Nanobody design against a polymerase beta nucleotidyltransferase domain-containing protein

The target is a polymerase beta nucleotidyltransferase domain-containing protein from unclassified Candidatus Margulisiibacteriota.

Target sequence, possibly a single domain: MTRQQYLEIIKNKIKKYNVLSVYIFGSYAKGTDQENSDIDLLMILDDDQQTEQVVNALSIELFPREYPIDILAYTRNQIKSKLKWNTFFQSIKKEGILIYGQDVIRVD

Starting nanobody, numbered sequentially: EVQLVESGGGLVQAGGFLRLSCELRGSTFSNSVIAWFRQAPGKEREFVAGMSSVPSYAEFVKGRFTISRDNAKSTVYLQMSSLKPEDTAIYFCARVEGSGVLTIRNRKFYWGRGTQVTVSS

Co-folded model of the target and the binder:
Amino acid sequence: MTRQQYLEIIKNKIKKYNVLSVYIFGSYAKGTDQENSDIDLLMILDDDQQTEQVVNALSIELFPREYPIDILAYTRNQIKSKLKWNTFFQSIKKEGILIYGQDVIRVD
Amino acid sequence: EVQLVESGGGLVQAGGFLRLSCELRGSTFSNSVIAWFRQAPGKEREFVAGMSSVPSYAEFVKGRFTISRDNAKSTVYLQMSSLKPEDTAIYFCARVEGSGVLTIRNRKFYWGRGTQVTVSS
């Protein structure tokens, strides 16, 4: 199974959780990824969502994982302050690749 | 201490019904994400059904199983119908939680001991 095929599986599993957008970041987004590089995803949820419940549900549905993957989850309101003050999230805003849903971090 | 107690397994003929129960003891049940997995001899443990705020199912379930939650009894049920011999497995209940940064990497699984389901042809 390729990493791209695995990403399509993840996107299909995400559809039922009312996820606004997903960005891939890290080495994959920078074009420096290698054969064993992690898949790093930022998942943004609507503000009325229980982010911990969604992350826990996805961890169950992705068990066992086919690829080294991590998914960070925030609501739209939670990510706003991080995009403003946190350099890690600012780099995702600059370099992250939208792979699912609508772009909610670059729509000032 | 978190404990998961499965029950309801047994021997049933093909086409039959079973209801599995998973009782959560020793921790807060509300908002817990609880799931059923199964493992047949010589195979890897696989996801069957999960209960977060919404139910989810593996593709092989195809509407034959229903997961439900009873918060008053701190129990999650798996109602199994139209059982087939290939459904024969040990069925495990699992709870997922974690702390710190909210990522799937730092989620921890707590497993029950399992309950045997055997479907005869």

All structures and binding outcomes here come from computer prediction, not from measurement.

The first mutant carries Val33Ser in CDR1 and Thr103Val in CDR3, and predicted binding is about the same. Val33 lies against the target's helix at Gln53, Asn56, Ala57 and Ile60, whereas serine reaches only Asn56, adding a hydrogen bond. Val103 keeps the contact with target Leu72 but loses Asp70. The starting design remains the baseline.

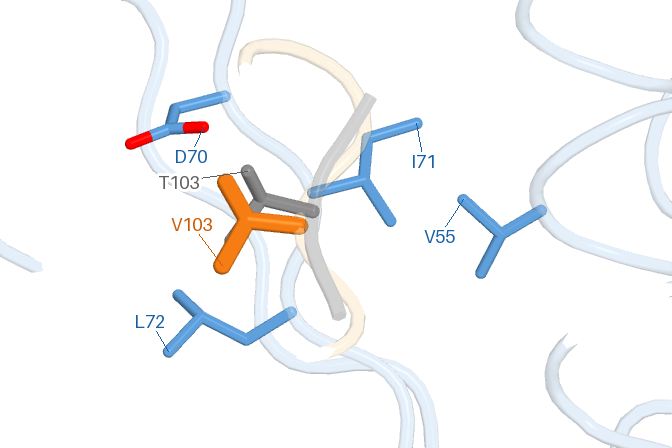
Thr103Val near target Asp70 and Leu72, with the old side chain gray, the new one orange and target residues blue. Throughout, dashed lines are the polar contacts of just the one model drawn; some don't hold up in repeat predictions, and the text doesn't count them.

With Asn31Gln, Thr103Glu, Arg105Asn and Phe109Ser, the modelled interaction gets much weaker. No reliable complex emerges, so only the old contacts offer clues. The swaps remove Arg105's salt bridges to target Asp38 and Asp70, put a negative charge beside Asp70, and take away the ring that covers target Ile60 and Phe63. Any of these could be costly.

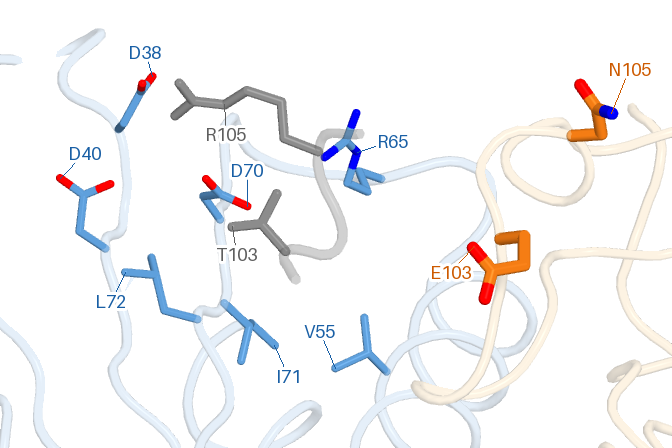
Thr103Glu and Arg105Asn, laid onto the baseline pose, near target Asp38 and Asp70.

Val33Gly, Ser52His, Thr103Leu and Ile104Val together weaken predicted binding. His52 in CDR2 reaches target Ala57 and Ile60, and Leu103 keeps threonine's partners, but Gly33 only grazes the helix. Val104 loses isoleucine's backbone hydrogen bonds to target Asp70 and Ile71, suggesting a looser fit between CDR3 and that strand.

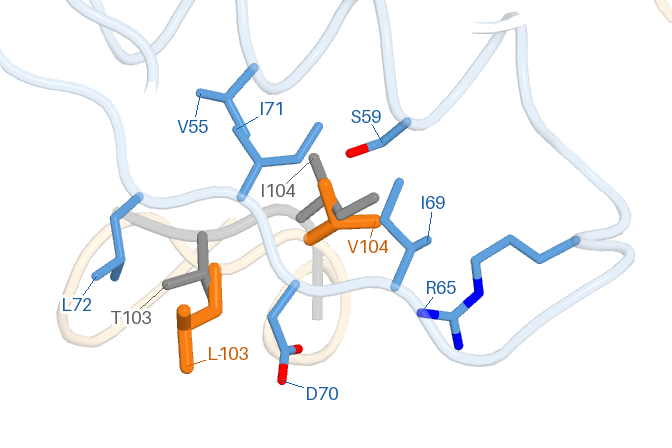
Ile104Val and Thr103Leu with target Ser59, Asp70, Ile71 and Leu72.

The next mutant combines Ala35Val, Ser56Arg, Leu102Ala and Phe109Trp. Predicted binding is far weaker, and the nanobody cannot be placed with confidence. Ala35 and Phe109 both meet target Ile60, where larger side chains may not fit, while Ala102 would lack leucine's reach to target Thr51, Glu52 and Val55. The individual effects cannot be separated.

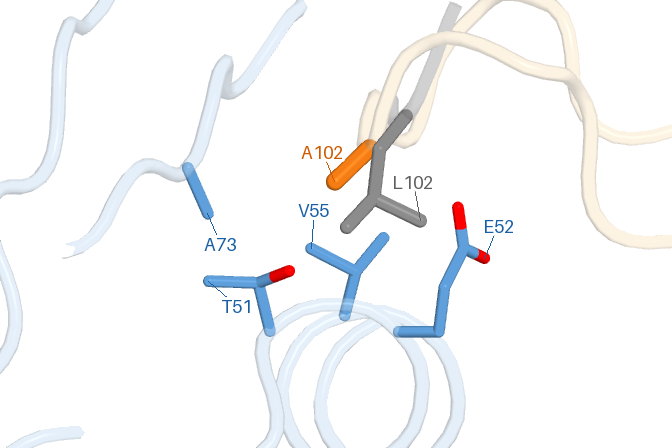
Leu102Ala near target Thr51, Glu52, Val55 and Ala73.

Arg107Gly with Phe109Ala makes the modelled interaction much weaker, leaving the binding geometry uncertain. In the baseline, Arg107 forms a salt bridge with target Glu52 and a hydrogen bond with Asn56, while Phe109 rests on Ser59, Ile60 and Phe63. Removing both side chains probably strips CDR3 of much of its hold along the helix.

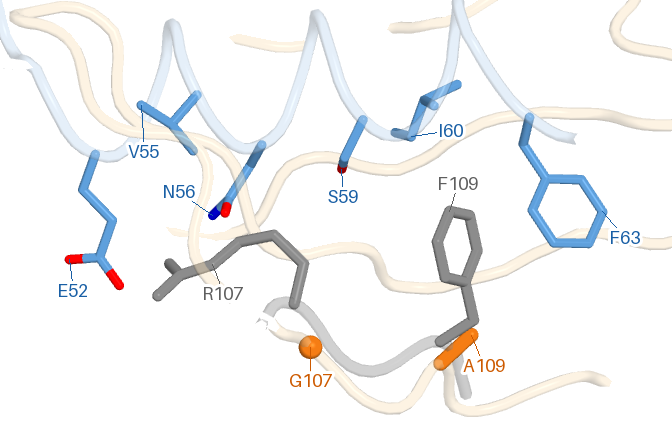
Arg107Gly and Phe109Ala, laid onto the baseline pose, near target Glu52, Asn56, Ile60 and Phe63.

Ser52Arg and Leu102Phe also give far weaker predicted binding, without a dependable structure. Ser52 only brushes target Tyr17, Gln53 and Ala57, and there may be little room there for arginine. At 102, a rigid ring might disturb the backbone hydrogen bond to target Ala73.

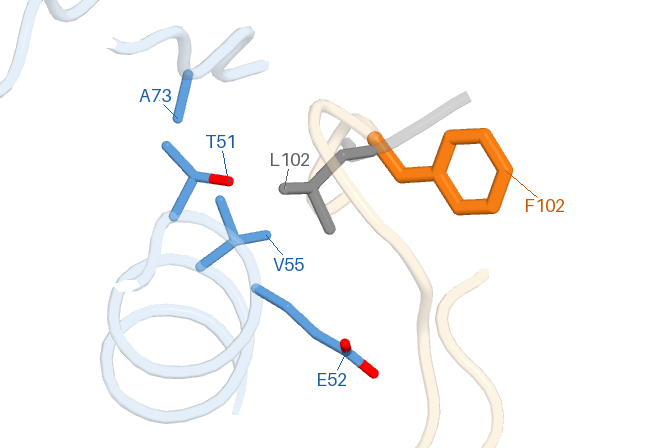
Leu102Phe near target Thr51, Glu52, Val55 and Ala73.

Ser56Phe with Val96Leu leaves the modelled interaction essentially unchanged. Phe56 trades serine's hydrogen bond to target Glu61 and contact with Lys16 for packing against Ala57, Ile60 and Glu61. Leu96 keeps target Asn56 and exchanges Ile60 for Ser59. The binder's Arg105 gains a salt bridge to Asp40, while CDR1 loses contacts. Gains and losses appear to cancel, and the baseline stands.

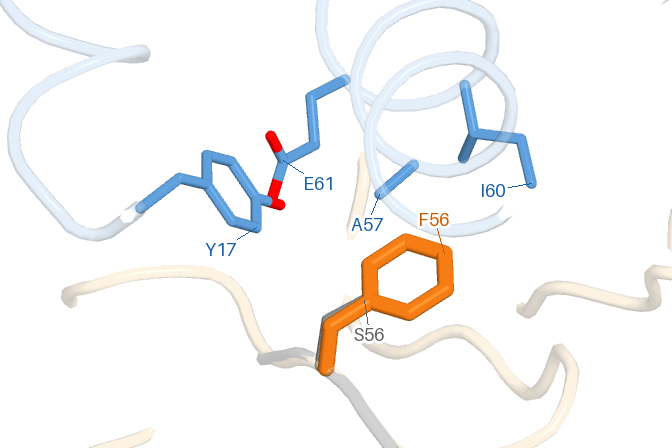
Ser56Phe near target Ala57, Ile60 and Glu61, with the old binder laid onto the new pose.

For Val33Asn, Ser56Arg, Leu102Val and Arg107Thr, predicted binding is weaker. Asn33 and Arg56 make hydrogen bonds to the target backbone at Gln53 and Lys16 respectively, and Val102 stays paired with Ala73. However, Arg56 lacks the bond to Glu61, and Thr107 reaches only Ser59, giving up Glu52 and Asn56. The new bonds apparently do not cover those losses.

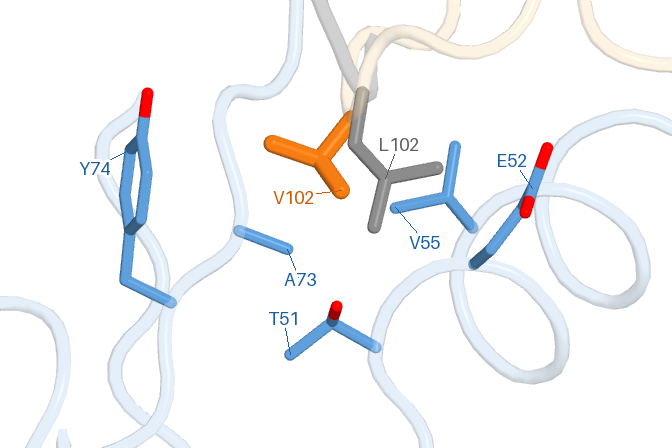
Leu102Val with target Val55, Ala73 and Tyr74.

Val33Leu plus Ile104Glu weakens the modelled interaction sharply, and no trustworthy arrangement is found. Ile104 sits between target Ser59 on the helix and Asp70 and Ile71 on the strand. Glutamate there would be partly buried beside another acid, a likely penalty, and Leu33 may also crowd the helix.

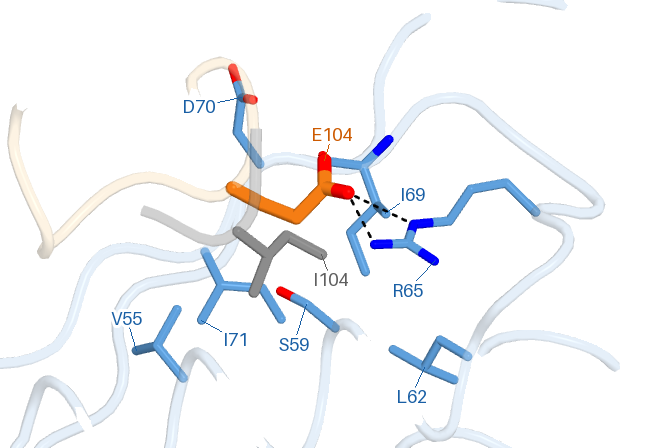
Ile104Glu near target Ser59, Asp70 and Ile71.

Ser52Gln and Gly98Asn yield weaker predicted binding. Each adds a hydrogen bond, Gln52 to target Gln53 and Asn98 to target Asn56. Meanwhile the binder's Asn31 and Val33 lose hold of Gln53, and Thr103 loses Asp70, so the new polar contacts may simply displace existing ones.

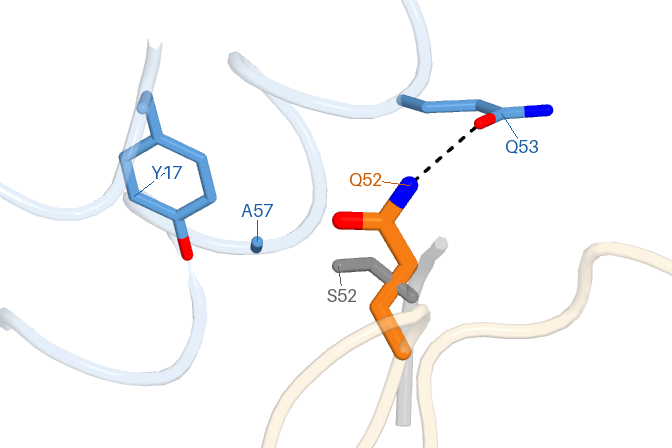
Ser52Gln with target Tyr17, Gln53 and Ala57.

With Ala35Lys, Val96Arg, Glu97Pro and Thr103Ala, the modelled interaction is much weaker and the complex is poorly defined. Ala35 and Val96 both contact target Ile60, a hydrophobic surface ill suited to long, charged replacements. Proline could also distort the base of CDR3.

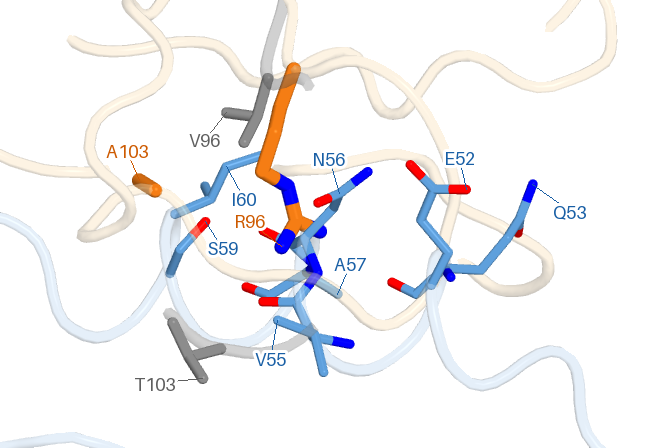
Val96Arg and Thr103Ala, laid onto the baseline pose, near target Val55, Asn56 and Ile60.

Predicted binding is far weaker for Ser56Gln with Phe109Leu, which gives no credible placement. Glutamine could upset the hydrogen bond to target Glu61, but an earlier mutant tolerates phenylalanine at 56. Suspicion therefore leans toward Leu109, which is hydrophobic but lacks a flat ring to set against target Ile60 and Phe63.

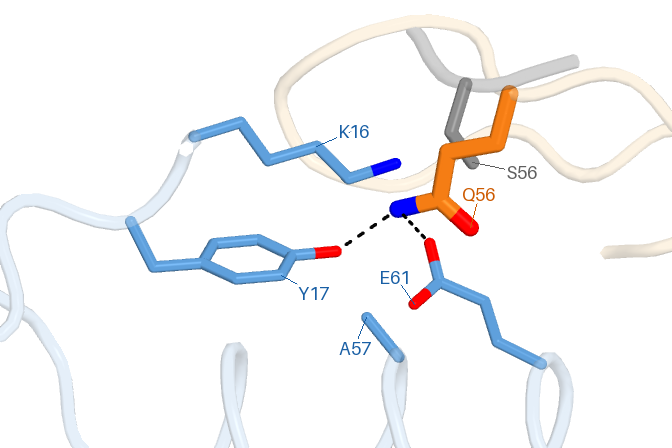
Ser56Gln near target Lys16, Tyr17 and Glu61.

Phe29Leu and Leu102Arg make the modelled interaction stronger. Arg102 leaves leucine's partners on the helix and keeps the backbone pairing with target Ala73. It adds hydrogen bonds to the Ala73 backbone and Gln78, and lies along Tyr74, as suits a long side chain with a polar tip. Position 29 has no consistent target contact either way, so arginine is the likelier cause, though it is not tested alone. This mutant becomes the baseline.

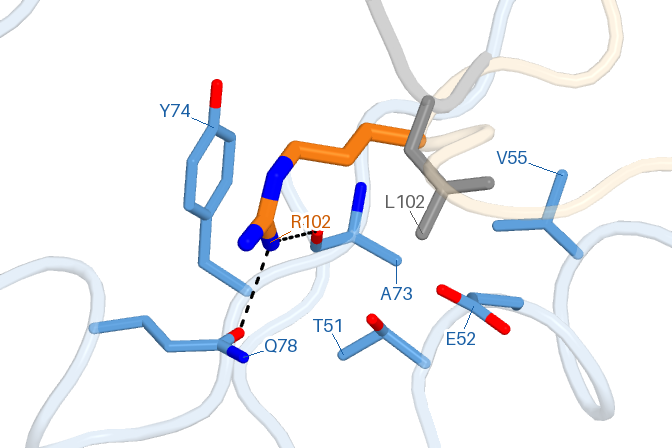
Leu102Arg with target Ala73, Tyr74 and Gln78.

Against this baseline, Val33Glu, Ser99Arg, Val101Ile and Phe109Trp give much weaker predicted binding, with no settled structure. Ser99 and Val101 make only glancing contacts. More plausible causes are the charge placed where Val33 meets target Asn56 and Ala57, and the larger ring beside target Ile60 and Phe63.

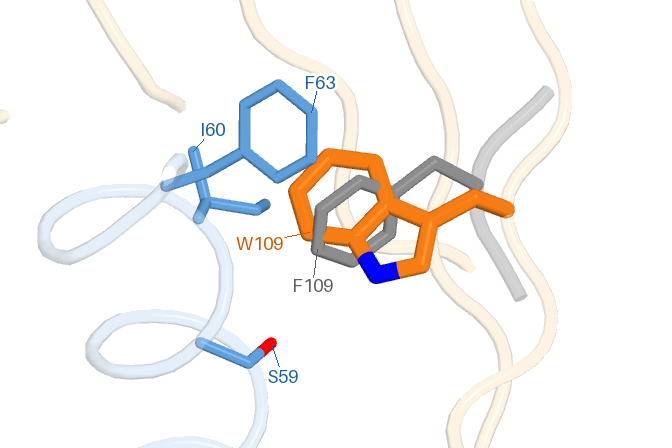
Phe109Trp near target Ser59, Ile60 and Phe63.

When Ser53Phe is paired with Ile104Leu, the modelled interaction gets weaker. Phe53 covers target Tyr17, Gln53 and Val54, far more than serine reaches. Leu104 preserves the backbone bonds to Asp70 and Ile71 but loses Leu58 and a hydrogen bond to Arg65, and the binder's Ser56 lets go of Lys16. The added surface seems insufficient to compensate.

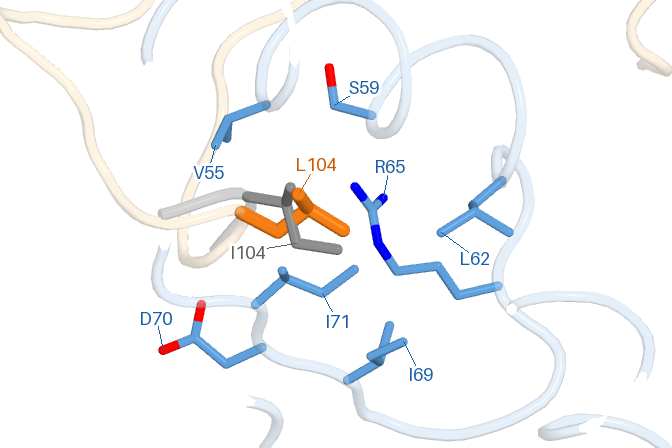
Ile104Leu with target Val55, Ser59, Arg65 and Ile71.

The next mutant repeats Ser53Phe and Ile104Leu and adds Val33Ala and Thr103Gly. Predicted binding is stronger than the baseline's. Ala33 touches target Asn56, and Gly103 gives up threonine's hydrogen bond to Asp70. Phe53 has the same partners as in the previous mutant, but Leu104 now reaches Leu58, and the binder's Ser52 bonds to the Gln53 backbone and contacts Ala57. One or both of the added swaps reverse the result, perhaps because smaller residues let the loops settle. All four are carried into the new baseline.

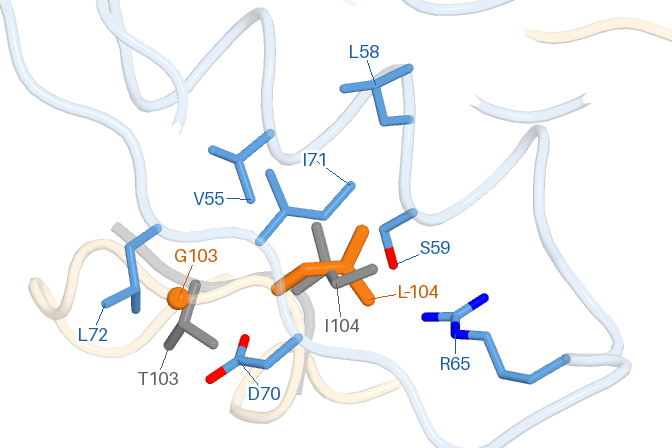
Ile104Leu and Thr103Gly with target Leu58, Ser59, Asp70 and Ile71.

Asn31Thr, Ser52Gln, Val101Met and Leu104Tyr greatly weaken the modelled interaction, and no convincing complex results. Positions 31 and 101 have little contact to lose. Tyrosine may be too large for leucine's place among target Leu58, Ser59, Arg65 and Ile71, and Gln52 replaces a serine now bonded to the target's backbone.

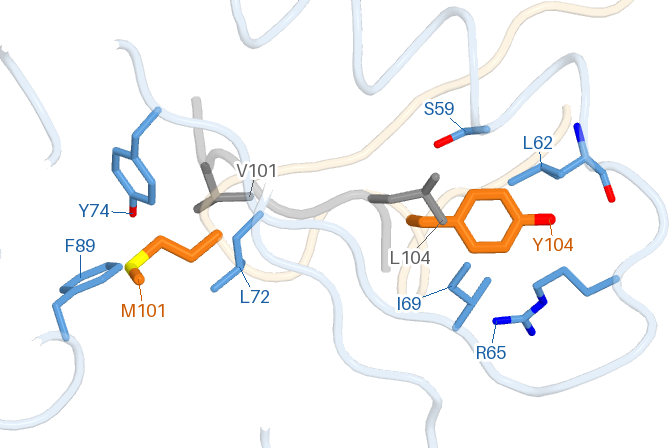
Leu104Tyr and Val101Met near target Ser59, Arg65, Leu72 and Tyr74.

With Ile34Met and Ser99Thr, predicted binding is stronger. Position 34 only skims target Ile60 before and after, and 99 has no lasting contact. Elsewhere, Arg102 gains a hydrogen bond to the target's Ala73 backbone and Phe109 loses Ile60. These contacts do not clearly explain the gain. Both swaps join the baseline.

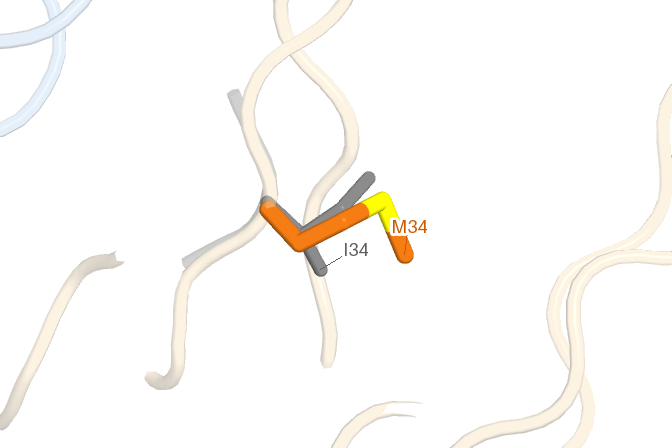
Ile34Met, with no target residue close enough to be drawn.

Ala33Val, Val96Ser, Gly103Lys and Arg107Asn leave the modelled interaction far weaker. Val33 makes fuller contact with the helix, Ser96 still meets target Ile60, and Lys103 rests on Leu72. Asn107 keeps the hydrogen bond to Asn56 but loses the Glu52 salt bridge and Val55, while the binder's Ser52 and Phe47 also lose helix contacts. The missing arginine and the regained bulk at 33 and 103 may each contribute.

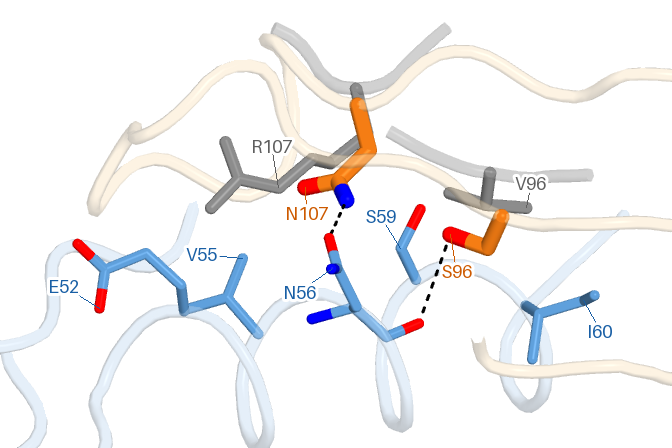
Arg107Asn and Val96Ser with target Glu52, Val55, Asn56 and Ile60.

The best design overall carries Phe29Leu, Val33Ala, Ile34Met, Ser53Phe, Ser99Thr, Leu102Arg, Thr103Gly and Ile104Leu. Its interface is modelled with confidence, and its predicted binding is far stronger than that of the starting nanobody.

Final sequence: EVQLVESGGGLVQAGGFLRLSCELRGSTLSNSAMAWFRQAPGKEREFVAGMSFVPSYAEFVKGRFTISRDNAKSTVYLQMSSLKPEDTAIYFCARVEGTGVRGLRNRKFYWGRGTQVTVSS

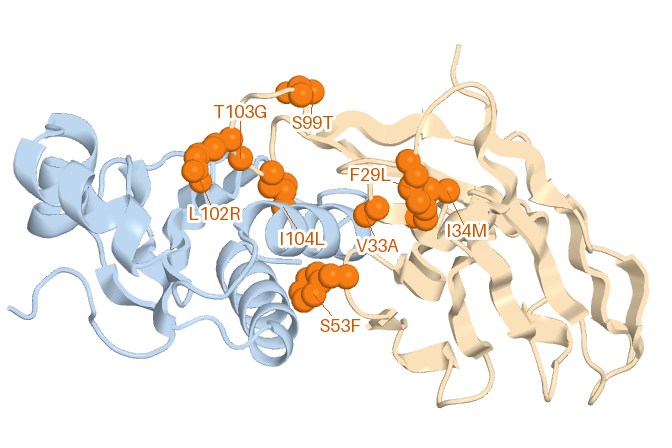
The whole final complex, with the target pale blue, the binder pale orange and side chains that differ from the start as orange spheres.

The predictions favor a binder that covers the target's helix from Glu52 to Glu61 and runs CDR3 along the strand from Asp70 to Tyr74. Target Ile60 and Phe63 call for a hydrophobic surface, supplied by binder Ala35, Phe37, Phe47, Val96, Phe109 and Trp111. Every mutant that replaces Phe109 has far weaker predicted binding, although each carries other swaps too. Binder position 104 suits leucine or isoleucine, with its backbone bonded to target Asp70 and Ile71.

Around this core, the favored designs keep Arg105 against target Asp38 and Asp70, keep Arg107 against Glu52, and extend Arg102 toward Ala73 and Tyr74. Phe53 over target Tyr17 and Val54 is favored, along with Leu104, when accompanied by the small Ala33 and Gly103. The predictions argue against enlarging Ser52, placing charges at binder positions 33, 35, 96, 103 or 104, putting a ring at 104, and trading the CDR3 arginines for short side chains. Because swaps are always tested in groups, each of these preferences is an inference.